# Side-chain changes in a minibinder against a bacterial GDP-mannose pyrophosphatase

## The starting design

The starting design is a helical minibinder of 66 residues, modelled against a bacterial GDP-mannose pyrophosphatase. It lies across an exposed β-strand of the enzyme and reaches a neighbouring helix and the C-terminal tail. All structures and outcomes described here are computed, so they are predictions of binding and not measurements.

Target sequence: MTSITDKRWLTHSTEEIYDNPWITLTHRHVSAPTGKQGIYGVVHFKNTAIGVIPIDAEGYTWLVGQHRYTLDQYEWEIPEGGALIGESSLAAAQRELREETGIVARRWTSLLKLNTSNSVTDEVARVFLAQDLSFGETEPDDTELLQLRRIPLDDAINMALDGSIADSVAMSALLKLGLLLDRGVLSI

Starting binder sequence: RTLSEAMRGLSEEQAAKVLRRLSVIFGGDDEEFEELMEMFRNNIEDLDEVFPMLSEDYIDSLMAEL

A model of the two together, with the target as the first chain:
Amino acid sequence: MTSITDKRWLTHSTEEIYDNPWITLTHRHVSAPTGKQGIYGVVHFKNTAIGVIPIDAEGYTWLVGQHRYTLDQYEWEIPEGGALIGESSLAAAQRELREETGIVARRWTSLLKLNTSNSVTDEVARVFLAQDLSFGETEPDDTELLQLRRIPLDDAINMALDGSIADSVAMSALLKLGLLLDRGVLSI
Amino acid sequence: RTLSEAMRGLSEEQAAKVLRRLSVIFGGDDEEFEELMEMFRNNIEDLDEVFPMLSEDYIDSLMAEL
């Protein structure tokens, strides 16, 4: 007997619709786990999404503010970027933190892995905590105009709670960290 | 006590229970779990570098469940 969790979607054909350096959109003919045939559009991401929560010895963190094209909105987020081809998630986290904030950290902890929107894309995000900080020059990408805010970590968590931070990676990471601290799993 | 201090002397089966739980909580996969087991076997103090924020109370609670 096959468990219901073993029933899966089956792909019969795949057509590439659009491709750029970041994504590939495909149109697929599929069978649902019920056996019903249909179509499925899939956005493949070529890079893992990376987030970082830096925490200094005083219990402060850094948020990055920028205009986001897709929603035409100014957003406050944790430091974020994409892993390069052949780059580990940790190496990408270290590079992105330095580029956006100038921060170099000597202690790194994995915090979460999440699927950003599992009905439309295979994009995965990894978020790390960064401690034991030192500071240098920022090196933002030439398309980025960034603001930095150093705030108490608890205030950043409250921004995730009250919806001031709406980015899924940032919100999920801050809320998970807040819960782990409240439950005494982690301590600062 | 630190994670490595608490785990010193555990059997491999006991260590696997602890490290599997930590790996899952923090978004790890089977490869990361195997790396943690290698640290337990060969360089147990390295576990403290991977999990520097674990509270002593939480570490004690993990050990109490063994």

In the binder's second helix, the backbone of I25 hydrogen-bonds to target K176. Its neighbour F26 rests against target S110, L111 and L186 and makes a backbone hydrogen bond to S110. In the third helix, E32 forms a salt bridge with target R126.

A later binder loop meets both strand and tail. P52 lies against target T109, while M53 touches target L129, Q131, L186 and I188 and pairs its backbone with that of S187. Binder S55 hydrogen-bonds to the main chain of target G184 and V185, and Y58, in the fifth helix, rests on V185.

Each trial is made from the working design, the best so far, and compared with it. In the discussion, residues numbered above 100 belong to the target and the rest to the binder.

## Trial 1: M53S

With M53S in the later loop, predicted affinity increases. Serine gives up the methionine's packing against L129, Q131, L186 and I188, but keeps the backbone pairing with S187 and adds a hydrogen bond to Q131. A small hydroxyl group that engages the glutamine's amide may suit this spot more than a long, flexible nonpolar chain does. S53 enters the working design.

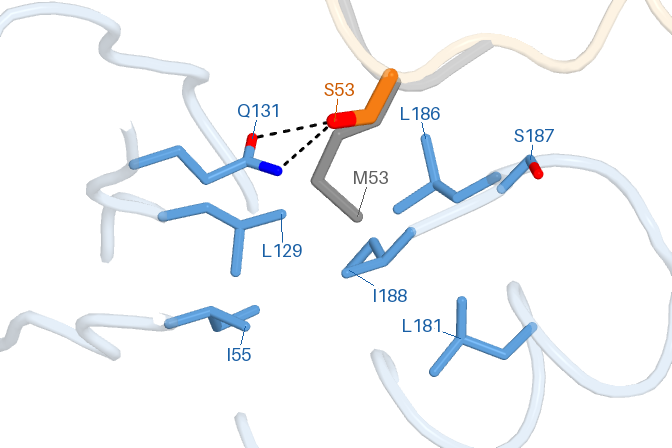
M53S, with the old side chain in gray, the new one in orange and target residues, including L129, Q131, L186, S187 and I188, in blue. Each close-up shows one of several predicted models, with close polar atoms joined by dashes; the text counts only contacts that most of the models share.

## Trial 2: P52L

P52L, one position earlier in the loop, is expected to reduce affinity. In the current model the proline lies against R107, and leucine does the same without finding another partner. Removing the proline ring frees the backbone, a cost that may go unpaid here, although the contacts alone do not explain the decline. The working design keeps P52.

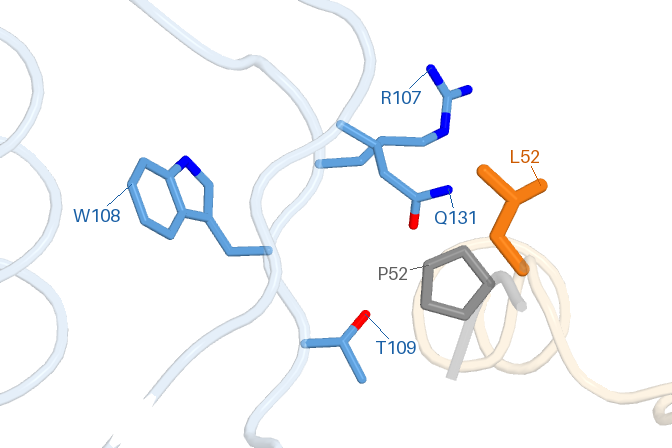
P52L beside target R107, W108, T109 and Q131.

## Trial 3: G27E + G28Y

G27E + G28Y replaces two loop glycines just after the second helix, and the result scores above the working design. G27 only grazes L112, K113 and R126, and G28 has no persistent partner. The new glutamate lies along L112 and K113, hydrogen-bonds to the backbone of K113 and forms a salt bridge with K176. The tyrosine settles against S110, while F26 trades its contact with L111 for one with T109.

An acid is a natural match for a patch bearing lysines, and both side chains reach surface that glycine cannot. This trial does not separate their contributions, and both are carried forward.

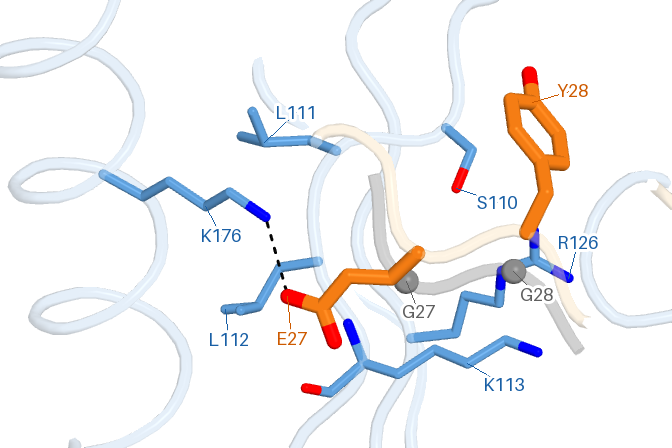
G27E + G28Y with target S110, L111, L112, K113, R126 and K176.

## Trial 4: F51K

Predicted affinity falls sharply with F51K. Both phenylalanine and lysine at this loop position merely brush T109, so direct contacts do not account for the result. The ring may support the binder's own structure, or the added positive charge may be unwelcome near a target surface that carries R107. F51 is retained.

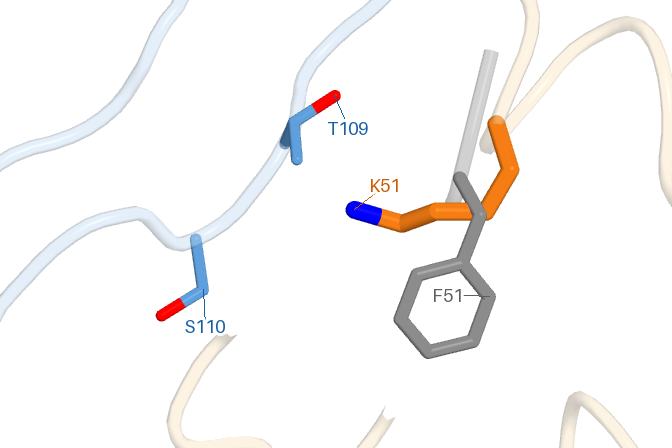
F51K near target T109 and S110.

## Trial 5: E27L + E32A

E27L + E32A, in the loop and the third helix, scores far below the working design. The E27 salt bridge to K176 disappears along with its contacts to L112 and K113, as does the E32 salt bridge to R126. Neither replacement holds a steady contact. The binder shifts on the target, taking F26 away from T109, breaking its hydrogen bond to S110 and separating Y28 from S110.

The acids plausibly help to position the binder on this basic surface, but the loss cannot be divided between them. Both glutamates stay.

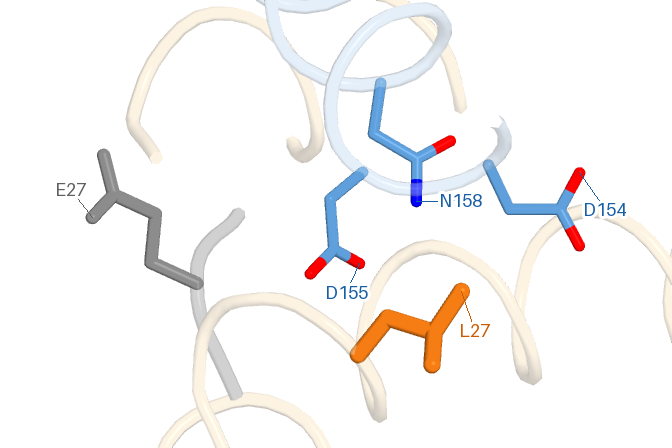
E27L, with the old binder laid onto the new pose and target D154, D155 and N158 drawn.

## Trial 6: P52L

P52L, made now in a design containing E27 and Y28, is expected to enhance affinity. The proline here touches R107 and T109, whereas leucine touches R107 and Q131. Binder E49 also comes to rest against R107.

In trial 2 the same leucine reached only R107 and predicted affinity decreased. The intervening changes may have seated the binder so that the branched side chain can extend to Q131, which suggests that a change's value depends on its surroundings. L52 joins the working design.

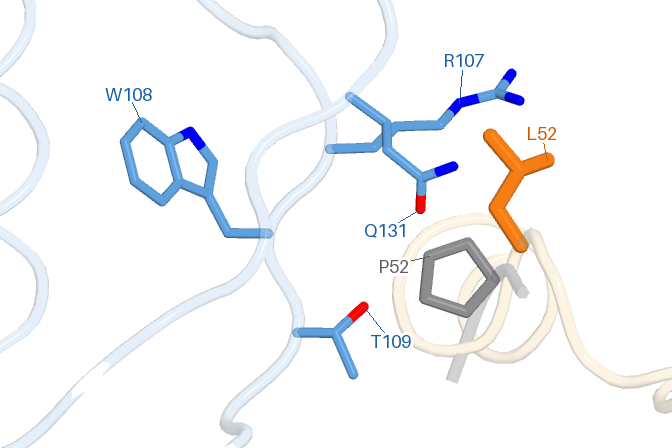
P52L among target R107, W108, T109 and Q131.

## Trial 7: Y28F

Y28F brings a large decrease in predicted affinity. In the working design, the tyrosine both lies against S110 and hydrogen-bonds to its backbone. Phenylalanine preserves the packing but has no hydroxyl for that bond. Elsewhere, F26 stops packing on S110, E32 loses its salt bridge to R126, and E49 leaves R107.

Because the side chains differ only by the hydroxyl, that group appears to secure the loop against the strand and thereby steady other contacts. Y28 is kept.

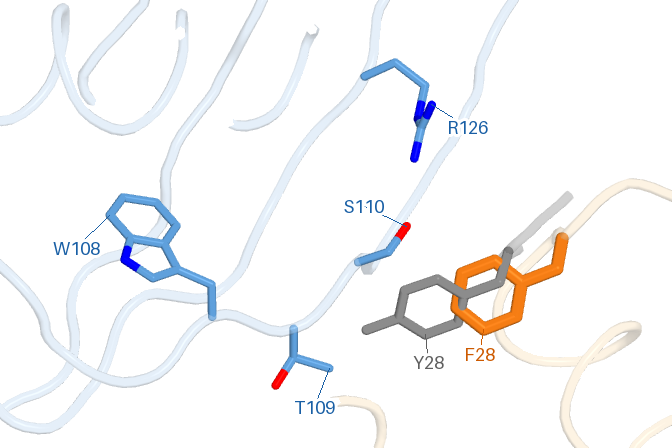
Y28F with target W108, T109, S110 and R126.

## Trial 8: F26I

With F26I, at the end of the second helix, predicted affinity drops steeply. The phenylalanine spans T109, S110 and L186, linking the target's strand to its tail, and its backbone hydrogen-bonds to S110. The isoleucine variant cannot be placed reliably on the target, so there are no new contacts to compare. A shorter, β-branched side chain probably cannot cover the same surface as a flat ring. The working design retains F26.

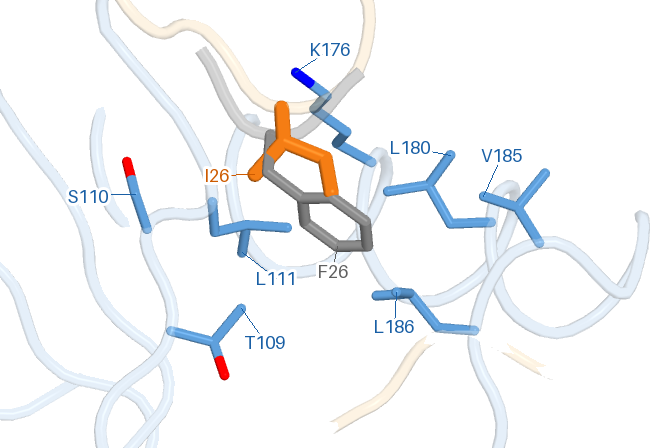
F26I with target T109, S110, L111, K176, L180, V185 and L186.

## Trial 9: Y28N

The Y28N variant scores far below the working design. Asparagine hardly reaches S110 and makes no hydrogen bond to its backbone, so both of the tyrosine's roles are lost. Read alongside Y28F, this suggests that polarity is useful here only when delivered at the right distance. Tyrosine remains in place.

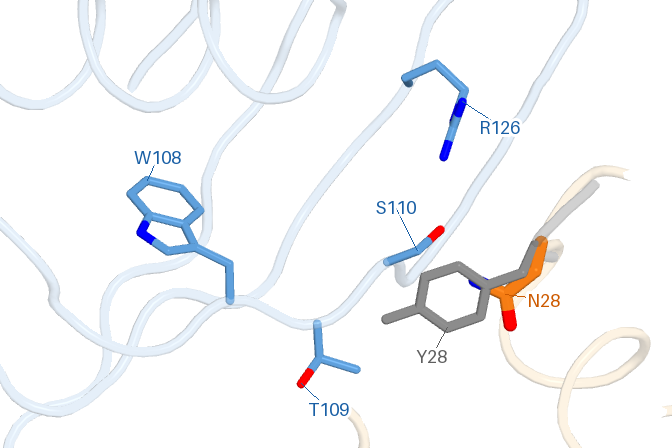
Y28N beside target W108, T109, S110 and R126.

## Trial 10: E27G

E27G restores the original glycine, and predicted affinity decreases. The K176 salt bridge and the contacts with L112 and K113 give way to a hydrogen bond from the glycine backbone to R126. The interface readjusts: F26 gains packing on L111 and a backbone pairing with L112, and S53 meets L186. However, F26 and V50 lose their contacts with T109, and E49 loses R107.

Since Y28 is still present, this trial isolates a contribution from the glutamate, plausibly through its charge and its reach along the strand. E27 stays.

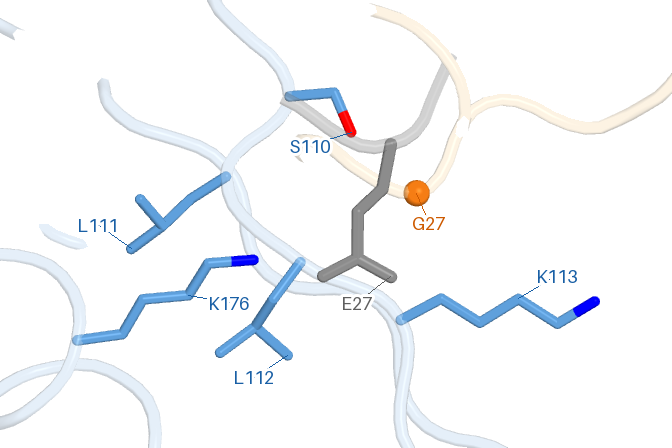
E27G with target S110, L111, L112, K113 and K176.

## Trial 11: Y28L

Y28L is expected to reduce affinity greatly. Leucine makes only glancing contact with S110 and cannot replace the tyrosine's hydrogen bond. F26 also loses its packing on S110, E49 leaves R107, and the backbone bond from V50 to T109 breaks.

Aromatic, polar and aliphatic replacements have now all lost the bond to the S110 backbone, pointing to a need for a hydroxyl held at the end of a rigid ring. The change is discarded.

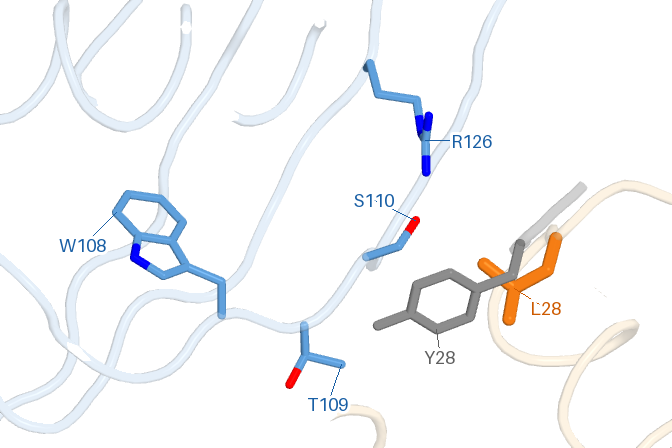
Y28L near target W108, T109, S110 and R126.

## Trial 12: E49D

Predicted affinity rises with E49D, in the fourth helix. Glutamate lies against R107 without forming a salt bridge, while aspartate keeps the contact and forms one. F26 additionally reaches V185. The charge is unchanged, so the benefit probably comes from geometry, with the shorter chain presenting its carboxylate more suitably to the arginine. D49 is carried forward.

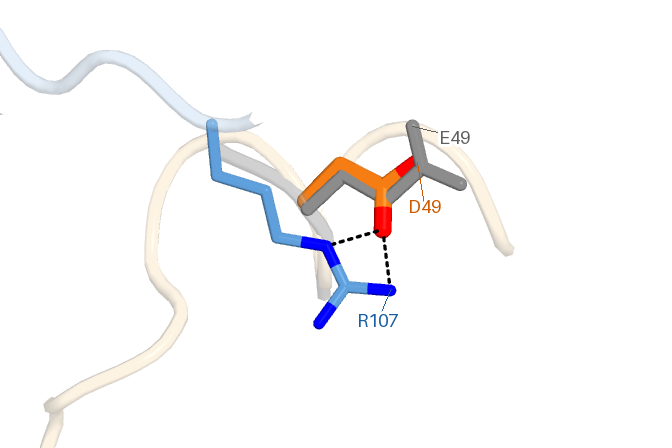
E49D and target R107.

## Trial 13: F26Y + E27K

For F26Y + E27K, predicted affinity decreases sharply. Beforehand, F26 covers T109, S110, V185 and L186, and E27 lies along L112 and K113 and pairs with K176. Afterwards, the model finds no dependable placement for the binder. A lysine facing K113 and K176 would be expected to meet repulsion, but the added hydroxyl at position 26 may also contribute. Neither change is kept.

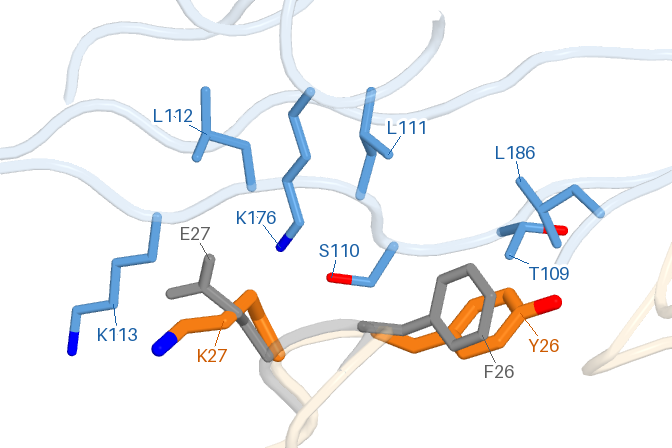
F26Y + E27K with target T109, S110, L111, L112, K113, K176 and L186.

## Trial 14: I25L

I25L, in the second helix, leaves predicted affinity essentially unchanged. The backbone hydrogen bond to K176 persists, as is reasonable for an interaction that does not use the side chain. Leucine adds contact with L180 while F26 loses V185, and these small hydrophobic differences may cancel. The working design keeps I25.

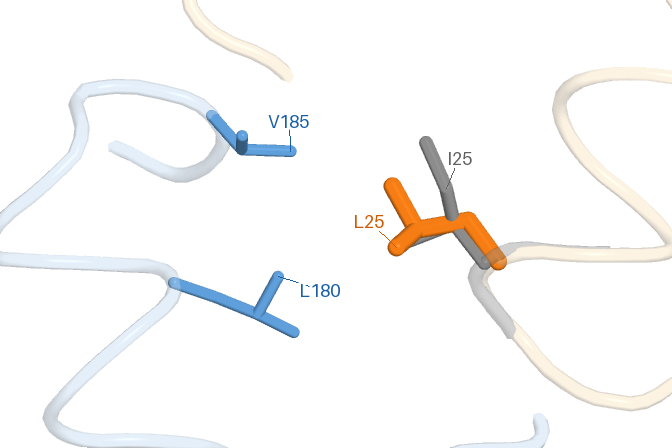
I25L beside target L180 and V185.

## Trial 15: F26Y + V50A

F26Y + V50A, in the second and fourth helices, scores below the working design. Tyrosine preserves the phenylalanine's contacts with T109, S110 and L186 but misses V185, and alanine keeps the valine's backbone bond to T109. I25 gains L180 and V185, Y28 gains a hydrogen bond to T109, and D49 no longer packs against R107.

Either a more polar ring or a smaller residue at position 50 could be responsible, and neither is kept. Tyrosine can evidently be accommodated at position 26 in this model, which casts more suspicion on E27K in trial 13.

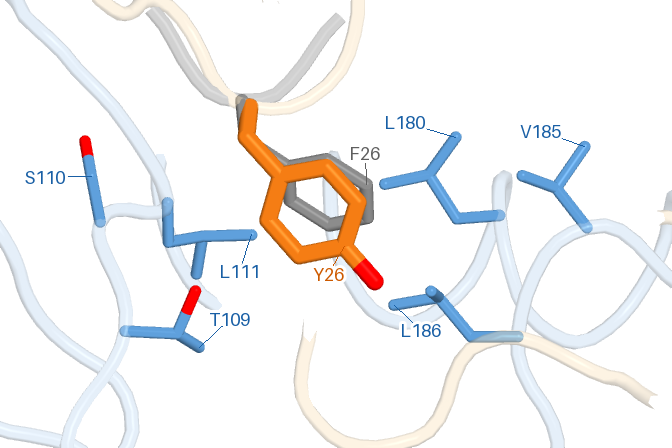
F26Y with target T109, S110, L111, L180, V185 and L186.

## Trial 16: S53D

With S53D, predicted affinity falls. Aspartate maintains the serine's hydrogen bond to Q131 and its backbone pairing with S187, but touches I188 in place of L186. This exchange does not clearly explain the loss. One possibility is the cost of placing a charge among the nonpolar residues of the tail with no opposite charge to pair with. S53 remains.

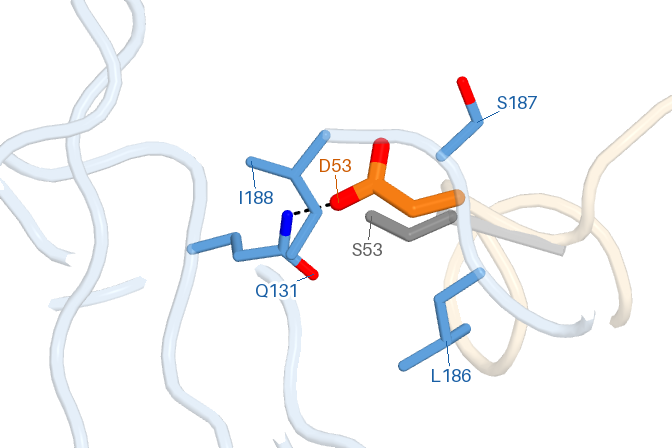
S53D with target Q131, L186, S187 and I188.

## The resulting design

The best design overall is the one reached in trial 12, carrying G27E + G28Y + E49D + P52L + M53S. Its predicted affinity is far above that of the starting design, and its interface is modelled with confidence.

Final binder sequence: RTLSEAMRGLSEEQAAKVLRRLSVIFEYDDEEFEELMEMFRNNIEDLDDVFLSLSEDYIDSLMAEL

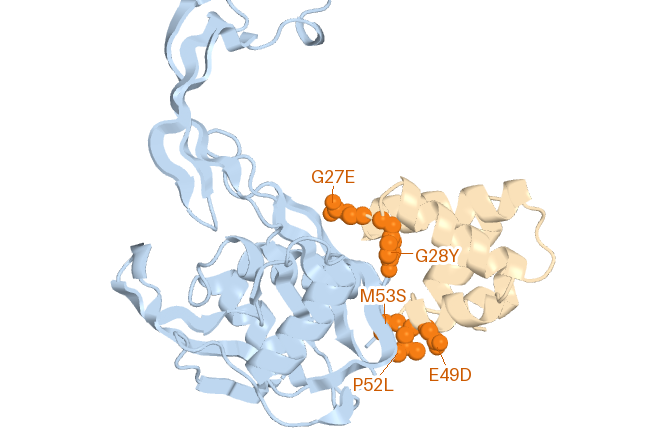
The whole final complex, with the target in pale blue, the binder in pale orange and the side chains that differ from the start as orange spheres.

## What the predictions favor against this target

The predictions favor a binder that grips the strand from R107 to K113 together with the C-terminal tail. Binder positions 26 to 28 appear central: phenylalanine to span strand and tail, glutamate to pair with K176, and tyrosine to hydrogen-bond to the S110 backbone. Further acids match the basic surface, with D49 meeting R107, E32 meeting R126 and D29 meeting K113, although the last two are not tested individually.

In the later loop, the predictions favor a small, neutral hydrogen-bonding residue at 53, and leucine at 52 once E27 and Y28 are present. Hydrogen bonds from V50, S53 and S55, and the packing of Y58 on V185, complete this side. Position 25 accepts either isoleucine or leucine.

The changes to avoid, according to the models, are isoleucine at 26, loss of the acid at 27, phenylalanine, asparagine or leucine at 28, aspartate at 53, and lysine in place of F51, even though that residue scarcely meets the target.